The target is a bacterial protein of the cold-shock DNA-binding family.

Target sequence: MLLGKVKWFNNAKGYGFIVAEDGVDVFVHYSVIQMEGFRTLREGQLVRYEATEGPKGRLATRVIPRVEDDEPSQA

Starting antibody Fv, numbered sequentially along each chain: VH: EVKLEESGGGLVQPGGSMKLSCATSGFIFSDYAMDWVRQSPEKGLEWVAEIDLHIFDYATYYAESVKGRFTISRDDSKRRVYLQMNTLRAEDTGIYYCTGGLPEQEVLEYWGQGTLVTVSA VL: DVVMTQTPLSLPVSLGNQASISCRSSQSLVDNSGHNLLHWYLQKPGQSPKLLIYKASNRASGVPDRFSGSGSGTDFTLKISRVEAEDLGVYFCSQTFQFPITFGSGTKLEIK

Predicted complex (target, then binder):
């Protein structure tokens, strides 16, 4: 799985983009977001993802949201 | 200079059909979601329909009041958006604006001058 | 549908005075990123609407700094610090938080 940062996400339409580490935009549809409840992302959120090259560019096939360092594992 | 220019409005009887066209220039049309918004004295500004970008499969969205009667479409090579209106009703009367914006901005940024549609017996 | 309620419906003001227009939505317009998806338009007589303020507080290109937007959630305000004759028209708020896109009924700014 790769690491990326959410560039923007349109909640009304259920899609957006991740910026990959190489700077290329990766399209994200809400259906590939692995989370419980309403599937959405927030601008600037770090995610892990899998992607493939499609006819319209790089496409996420699986996205796992991560809440960066909110986990209280070191307290 | 950004320009949006609507055409195709006029007088039509209830139950009739009409197709509106919007010619655009001055921006990268293929990057913009495009919309129709209408305005009447009775209802004010009322969003009608939106068509999304090619990369989003030209997904379409409609106001409930027009679903099944109106079809939005676009031709990116001609920089045009269209509204096919069938089974017209008196309440469809108004000024129809072509508008749109970038999906990431989530706002209707550019507006045309409008074309008048009058549905009357 | 998100209902957008504007007050007042008519606002007479003397040139040089401040004007303040309220917009209330029937539900929160804050997205997951913290953006308020509420926008303001001015329709001058005989013209189409023109974007003034987007996402509650950001001025569109070419809009004078005497226009400012504020608010969050369900309550939003447009202020004009010193009204000029060219500000005459109808002001609309609008939300793009969810479909259908909806608009307020408008506030007519009248110069005394």
């Amino acid at each position: 799985m790769l690491l990326g940062k959410v560039k923007w996400f349109n909640n009304a339409k259920g899609y957006g983009f991740i910026v990959a580490e190489d700077g290329v935009d990766v399209f994200v549809h809400y259906s590939v977001i692995q989370m419980e409840g309403f599937r959405t992302l927030r601008e600037g959120q770090l995610v892990r993802y899998e992607a493939t090259e499609g006819p319209k560019g790089r496409l996420a096939t699986r996205v796992i949201p991560r809440v960066e360092d909110d986990e209280p594992s070191q307290a | 200079e950004v320009k949006l220019e609507e055409s195709g409005g006029g007088l039509v009887q209830p139950g009739g059909s009409m197709k509106l066209s919007c010619a655009t220039s001055g921006f990268i049309f293929s990057d913009y979601a495009m919309d129709w918004v209408r305005q009447s004295p009775e209802k004010g500004l009322e969003w009608v329909a939106e068509i999304d970008l090619h990369i989003f499969d030209y997904a379409t969205y409609y106001a409930e009041s027009v679903k099944g009667r109106f079809t939005i479409s676009r031709d990116d090579s001609k920089r045009r958006v269209y509204l096919q209106m069938n089974t017209l009703r008196a309440e469809d009367t108004g000024i129809y604006y072509c508008t749109g914006g970038l999906p990431e901005q989530e706002v209707l940024e550019y507006w045309g001058q409008g074309t008048l549609v009058t549905v009357s017996a | 549908d998100v209902v957008m309620t504007q007050t007042p419906l008519s606002l007479p003001v003397s040139l040089g005075n401040q004007a303040s227009i309220s917009c209330r939505s029937s539900q929160s317009l804050v997205d997951n990123s913290g953006h308020n998806l509420l926008h303001w338009y001015l329709q001058k007589p005989g013209q189409s609407p023109k974007l003034l303020i987007y996402k509650a507080s950001n001025r569109a290109s070419g809009v004078p700094d005497r226009f400012s937007g504020s608010g969050s959630g369900t309550d939003f305000t447009l202020k004009i610090s010193r009204v000029e004759a060219e500000d005459l028209g109808v002001y609309f708020c609008s939300q793009t938080f969810q479909f259908p896109i909806t608009f307020g009924s408008g506030t007519k700014l009248e110069i005394k």

All structures here are computed, and every effect comes from a prediction of the interface rather than a measurement.

The first candidate puts threonine in place of heavy-chain Asp57 and alanine in place of light-chain Ser33, leaving a much weaker predicted binder. In the starting design, our template, Asp57 forms a salt bridge with target Lys56, and Ser33 hydrogen-bonds to the backbone of target Glu43. The mutations remove the charge and the hydroxyl, and no reliable complex emerges.

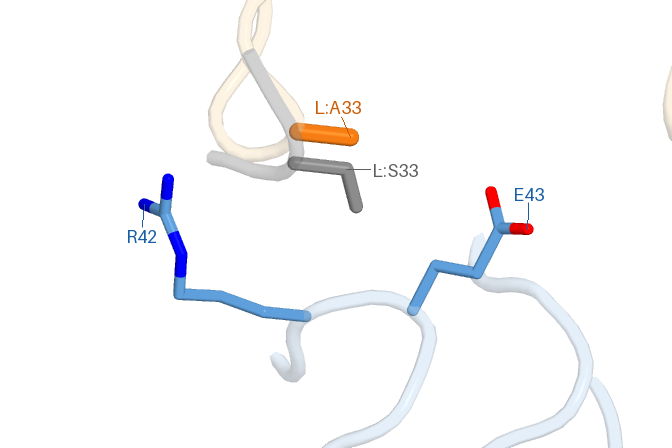
Light-chain Ser33 to alanine near target Arg42 and Glu43, with the old side chain gray, the new one orange and the target blue. Only one of the repeated predictions is pictured each time, with dashes for its possible hydrogen bonds; the text goes by what most predictions agree on, which may be fewer bonds.

With glutamine in place of heavy-chain His54 and lysine in place of heavy-chain Ile55, predicted binding is about the same. A backbone hydrogen bond between His54 and target Lys56 fades, while Lys55, like the isoleucine, only grazes target Phe17 and Lys56. The template stays.

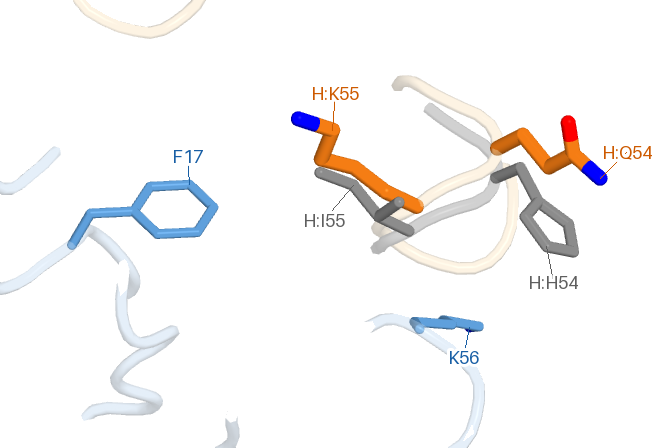
Heavy-chain His54 to glutamine and Ile55 to lysine, with target Phe17 and Lys56.

Tyrosine in place of heavy-chain Asp52, with lysine in place of heavy-chain Glu106, produces far weaker predicted binding. Asp52, in CDR-H2, nestles against target Lys13 and Tyr15, forming a salt bridge with the first and a hydrogen bond with the second. A bulky neutral ring probably fits poorly here, though reversing the charge beside target Asn10 at position 106 could also explain why the model cannot place the antibody confidently.

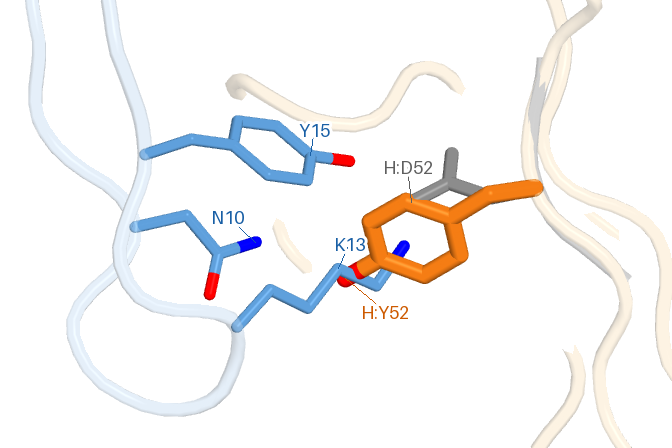
Heavy-chain Asp52 to tyrosine, overlaid on the template's pose, with target Asn10, Lys13 and Tyr15.

Glutamine in place of heavy-chain Asp52 and arginine in place of light-chain Gln98 make a far poorer predicted binder, with no dependable pose. Glutamine can hydrogen-bond but cannot form a salt bridge with target Lys13. Since Gln98 only brushes target Ala12, the lost aspartate is the likelier cause.

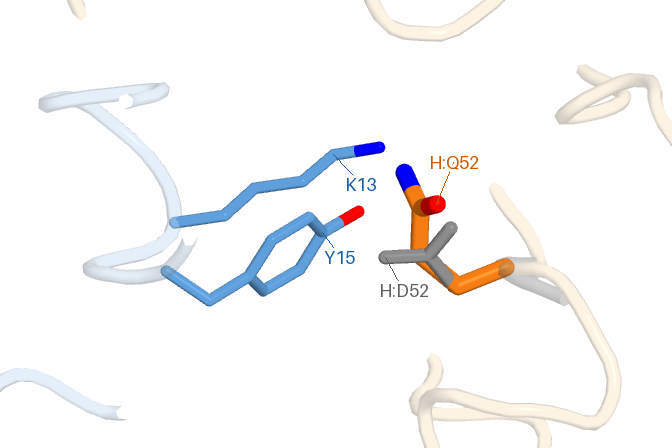
Heavy-chain Asp52 to glutamine, overlaid on the template's pose, with target Lys13 and Tyr15.

Next come tyrosine in place of heavy-chain Phe56, glycine in place of light-chain Asp31 and serine in place of light-chain His35. The computed outcome is a large loss. Phe56 rests on the target's aromatic patch of Tyr15, Phe17 and Phe27, where an added hydroxyl may be unwelcome. The light-chain residues hardly reach the target but could shape their loop, and the variant's pose is too uncertain to tell.

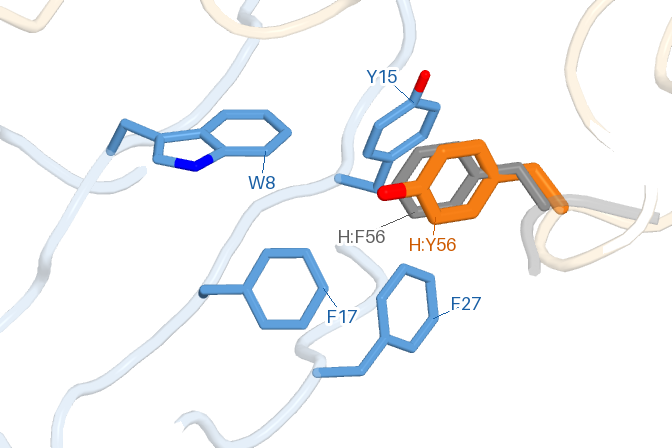
Heavy-chain Phe56 to tyrosine, with target Trp8, Tyr15, Phe17 and Phe27.

Glutamine in place of heavy-chain Asp57, with phenylalanine in place of heavy-chain Pro103, yields much weaker predicted binding and no trustworthy complex. The Asp57 salt bridge to target Lys56 is again removed. Pro103 lies against target Trp8 and Tyr15, with a backbone hydrogen bond to target Asn10, and its rigid ring may hold CDR-H3 in shape.

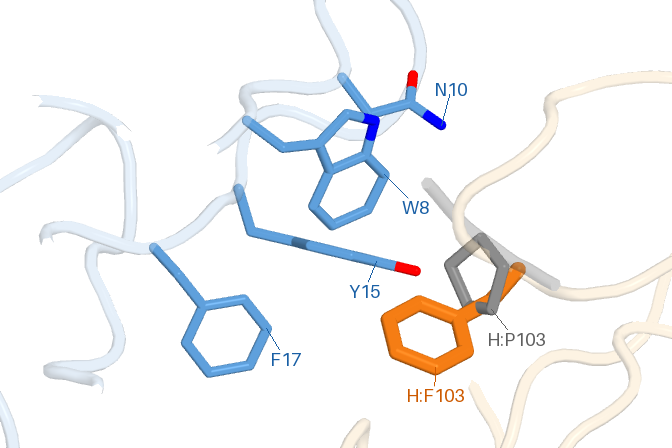
Heavy-chain Pro103 to phenylalanine, with target Trp8, Asn10, Tyr15 and Phe17.

Serine in place of heavy-chain Asp57 and isoleucine in place of heavy-chain Glu104 leave a much weaker modelled binder, without a settled pose. Glu104 leans on target Trp8 in the template. Every neutral replacement of Asp57 has now accompanied a collapse, suggesting that its charge matters, although none was tested alone.

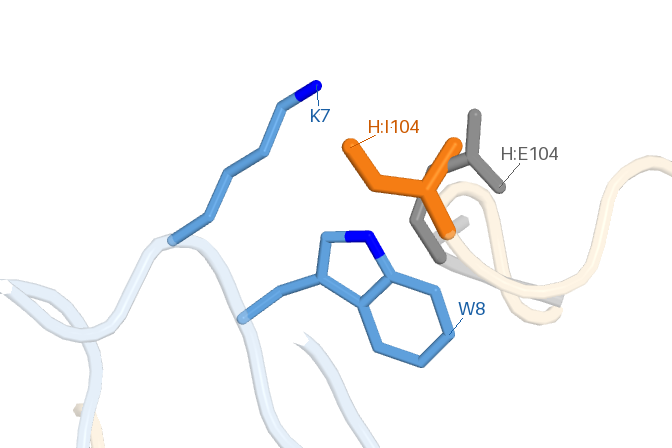
Heavy-chain Glu104 to isoleucine, with target Lys7 and Trp8.

For serine in place of heavy-chain Ala33 and tyrosine in place of light-chain Ser33, the predicted outcome is a steep loss. Ala33 only skims target Lys13, while Ser33 bonds to the backbone of target Glu43. Tyrosine's hydroxyl sits much farther out than serine's and probably cannot keep that bond, though the model offers no reliable pose to check.

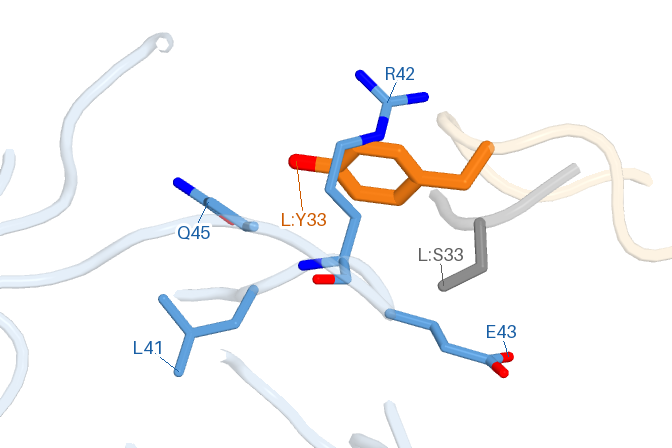
Light-chain Ser33 to tyrosine, overlaid on the template's pose, with target Leu41, Arg42, Glu43 and Gln45.

Lysine in place of light-chain His35 and glutamine in place of light-chain Phe99 produce weaker predicted binding. Lys35 stays at the fringe of target Glu43, gaining no salt bridge. Phe99, in CDR-L3, covers target Ala12 and Lys13, which glutamine scarcely reaches, so lost packing is the likely cost.

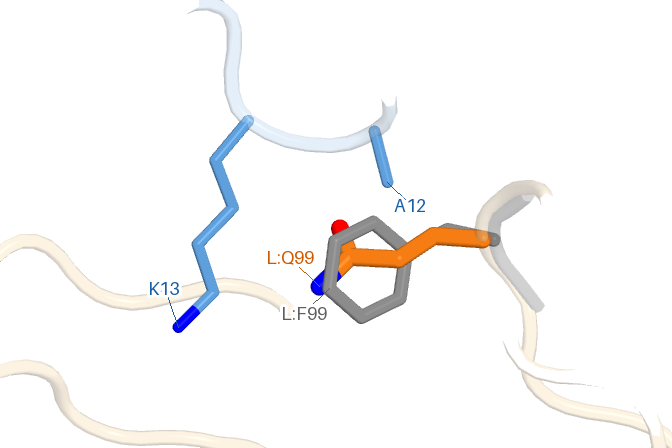
Light-chain Phe99 to glutamine, with target Ala12 and Lys13.

Aspartate in place of heavy-chain His54 and glutamine in place of heavy-chain Glu106 give a stronger predicted binder. Asp54 keeps the backbone hydrogen bond to target Lys56 and adds a salt bridge to it. Gln106 still sits against target Asn10 and now hydrogen-bonds to it, as amides readily do. Either could account for the gain, and both enter the template.

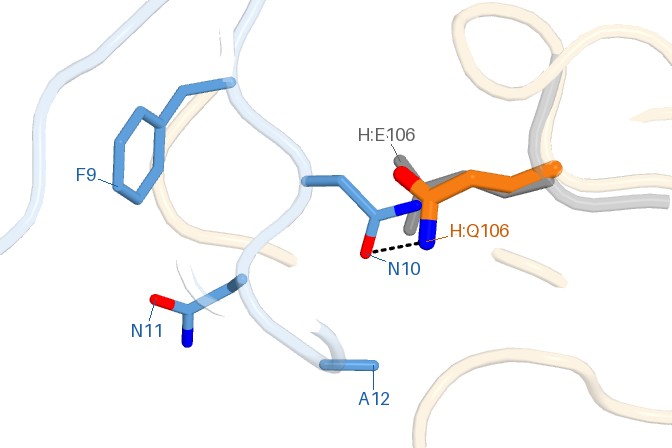
Heavy-chain Glu106 to glutamine, with target Phe9, Asn10, Asn11 and Ala12.

The following candidate has glutamate in place of Asp54, glutamine in place of Pro103 and glycine in place of Gln106, all heavy-chain. Predicted engagement drops sharply. The longer Glu54 keeps the backbone bond to target Lys56 but loses the salt bridge. Gln103 finds hydrogen bonds to target Lys13 and Tyr15, but neither it nor Gly106 holds target Asn10. The new bonds apparently cannot make up the difference.

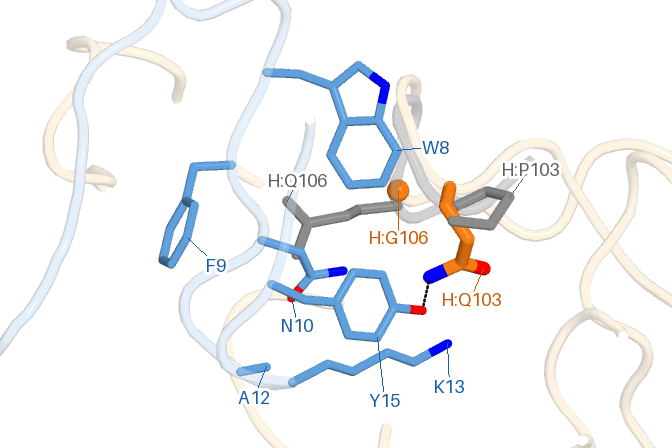
Heavy-chain Pro103 to glutamine and Gln106 to glycine, with target Trp8, Asn10, Lys13 and Tyr15.

Lysine in place of heavy-chain Asp31, leucine in place of heavy-chain Ile55 and tyrosine in place of light-chain His35 produce tighter predicted binding. Position 31 has no lasting target contact either way. In the current template Ile55 packs on target Phe17, and leucine reaches target Lys56 too. Tyr35 keeps the hydrogen bond that His35 now makes to target Glu43 and also lies against that residue. The extra packing plausibly helps, and all three are carried forward.

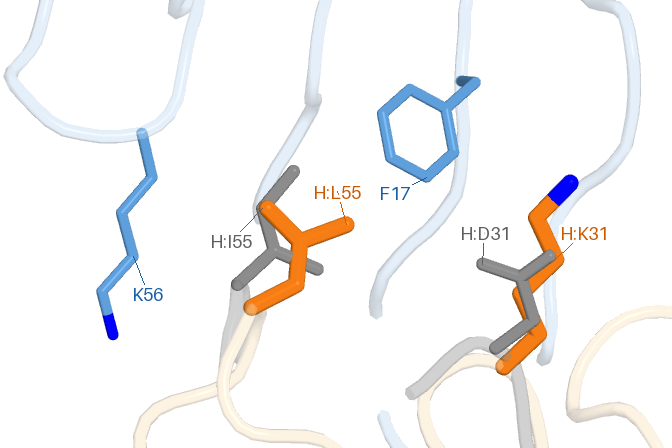
Heavy-chain Ile55 to leucine and Asp31 to lysine, with target Phe17 and Lys56.

Glutamine in place of light-chain Phe97 and tyrosine in place of light-chain Phe99 leave a roughly equal predicted binder. Position 97 remains marginal to target Ala12, and Tyr99 covers target Ala12 and Lys13 as phenylalanine did. Either aromatic ring seems to serve, and the template is unchanged.

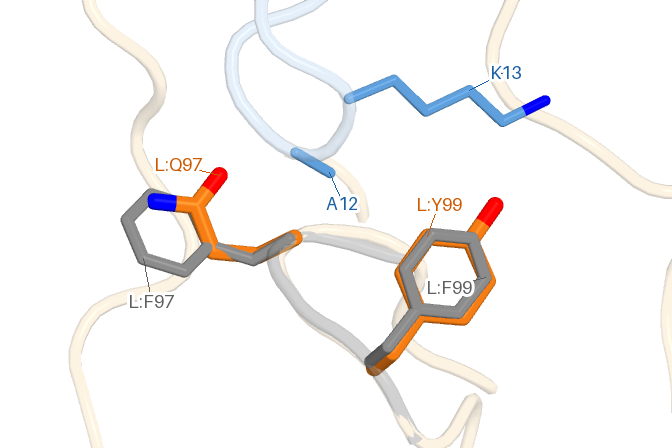
Light-chain Phe99 to tyrosine and Phe97 to glutamine, with target Ala12 and Lys13.

The predicted outcome of isoleucine in place of heavy-chain Glu50 and arginine in place of light-chain Tyr35 is a large loss. The Glu50 salt bridge to target Lys13 disappears, as does the packing of heavy-chain Tyr61 on that lysine. Arg35, despite its complementary charge, gives up tyrosine's hydrogen bond and packing and only grazes target Phe9 and Glu43.

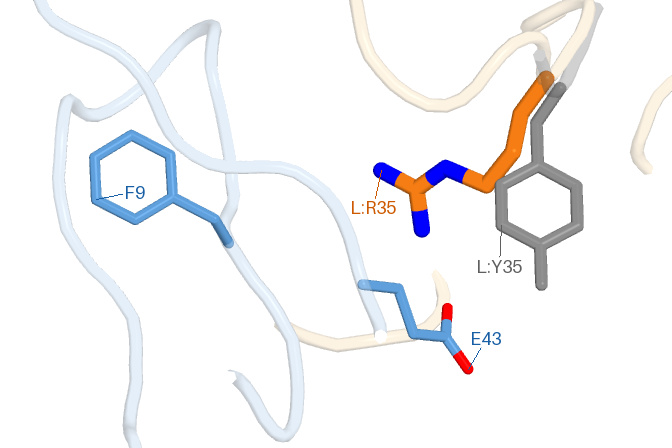
Light-chain Tyr35 to arginine, with target Phe9 and Glu43.

Isoleucine in place of heavy-chain Leu55, with methionine in place of light-chain Tyr35, weakens predicted binding. Ile55 keeps target Phe17 but lets go of target Lys56, and Met35 has no stable hold on the target. This supports the idea that Leu55, Tyr35 or both contributed to the earlier gain.

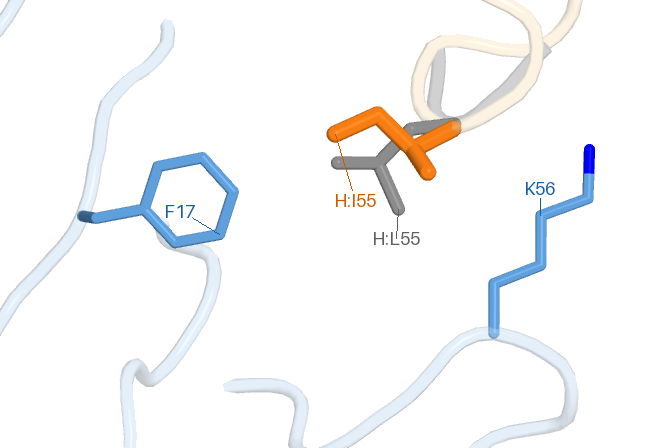
Heavy-chain Leu55 to isoleucine, with target Phe17 and Lys56.

Valine in place of heavy-chain Phe56 and tyrosine in place of light-chain Ile101 make a stronger predicted binder. Val56 keeps target Tyr15 and Phe27 but releases Phe17, while heavy-chain Leu55 now spans Phe17 and Phe27, perhaps using the freed space. Tyr101 just reaches target Lys13, where isoleucine had no lasting contact. Elsewhere, light-chain Ser33 gains packing on target Arg42 and heavy-chain Tyr61 leaves target Lys13. The contacts do not single out a cause, and both mutations are kept.

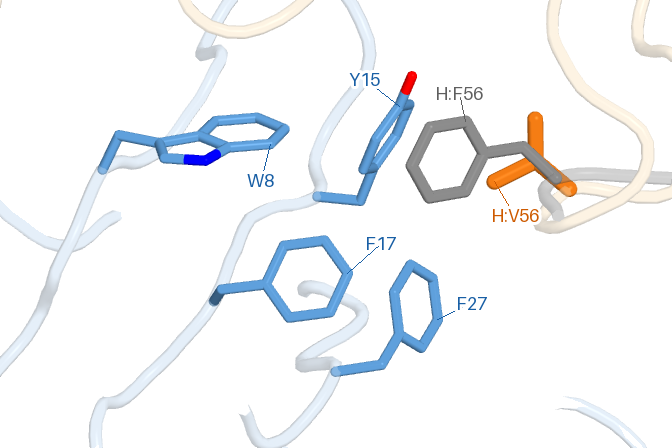
Heavy-chain Phe56 to valine, with target Trp8, Tyr15, Phe17 and Phe27.

This last template is the best design, with a confidently modelled interface and far stronger predicted binding than the start. It carries heavy-chain Lys31, Asp54, Leu55, Val56 and Gln106, plus light-chain Tyr35 and Tyr101.

Final sequence: VH: EVKLEESGGGLVQPGGSMKLSCATSGFIFSKYAMDWVRQSPEKGLEWVAEIDLDLVDYATYYAESVKGRFTISRDDSKRRVYLQMNTLRAEDTGIYYCTGGLPEQQVLEYWGQGTLVTVSA VL: DVVMTQTPLSLPVSLGNQASISCRSSQSLVDNSGYNLLHWYLQKPGQSPKLLIYKASNRASGVPDRFSGSGSGTDFTLKISRVEAEDLGVYFCSQTFQFPYTFGSGTKLEIK

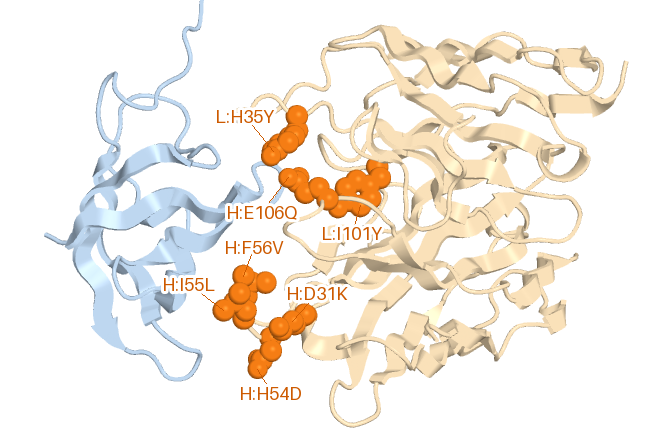
The final complex, with the target pale blue, the antibody pale orange and the mutated side chains as orange spheres.

Because mutations came in groups, the lessons for single positions are inferences. The predictions favor acids facing the target's lysines: heavy-chain Glu50 and Asp52 at Lys13, and heavy-chain Asp54 and Asp57 at Lys56. On the target's aromatic patch they favor nonpolar residues, with heavy-chain Leu55 and Val56 sharing Tyr15, Phe17 and Phe27. In CDR-H3 they favor Pro103 and Glu104 against target Trp8, and the amide of Gln106 at target Asn10. The light chain does best with a small serine at 33 and tyrosine at 35 around target Glu43, and an aromatic ring at 99 over target Ala12 and Lys13.

The predictions argue against neutralizing the lysine-facing acids or replacing heavy-chain Pro103 or light-chain Ser33. They also discourage relying on charge alone: glutamate at heavy-chain 54 and lysine or arginine at light-chain 35 all carry the complementary charge, yet none forms a salt bridge in the models.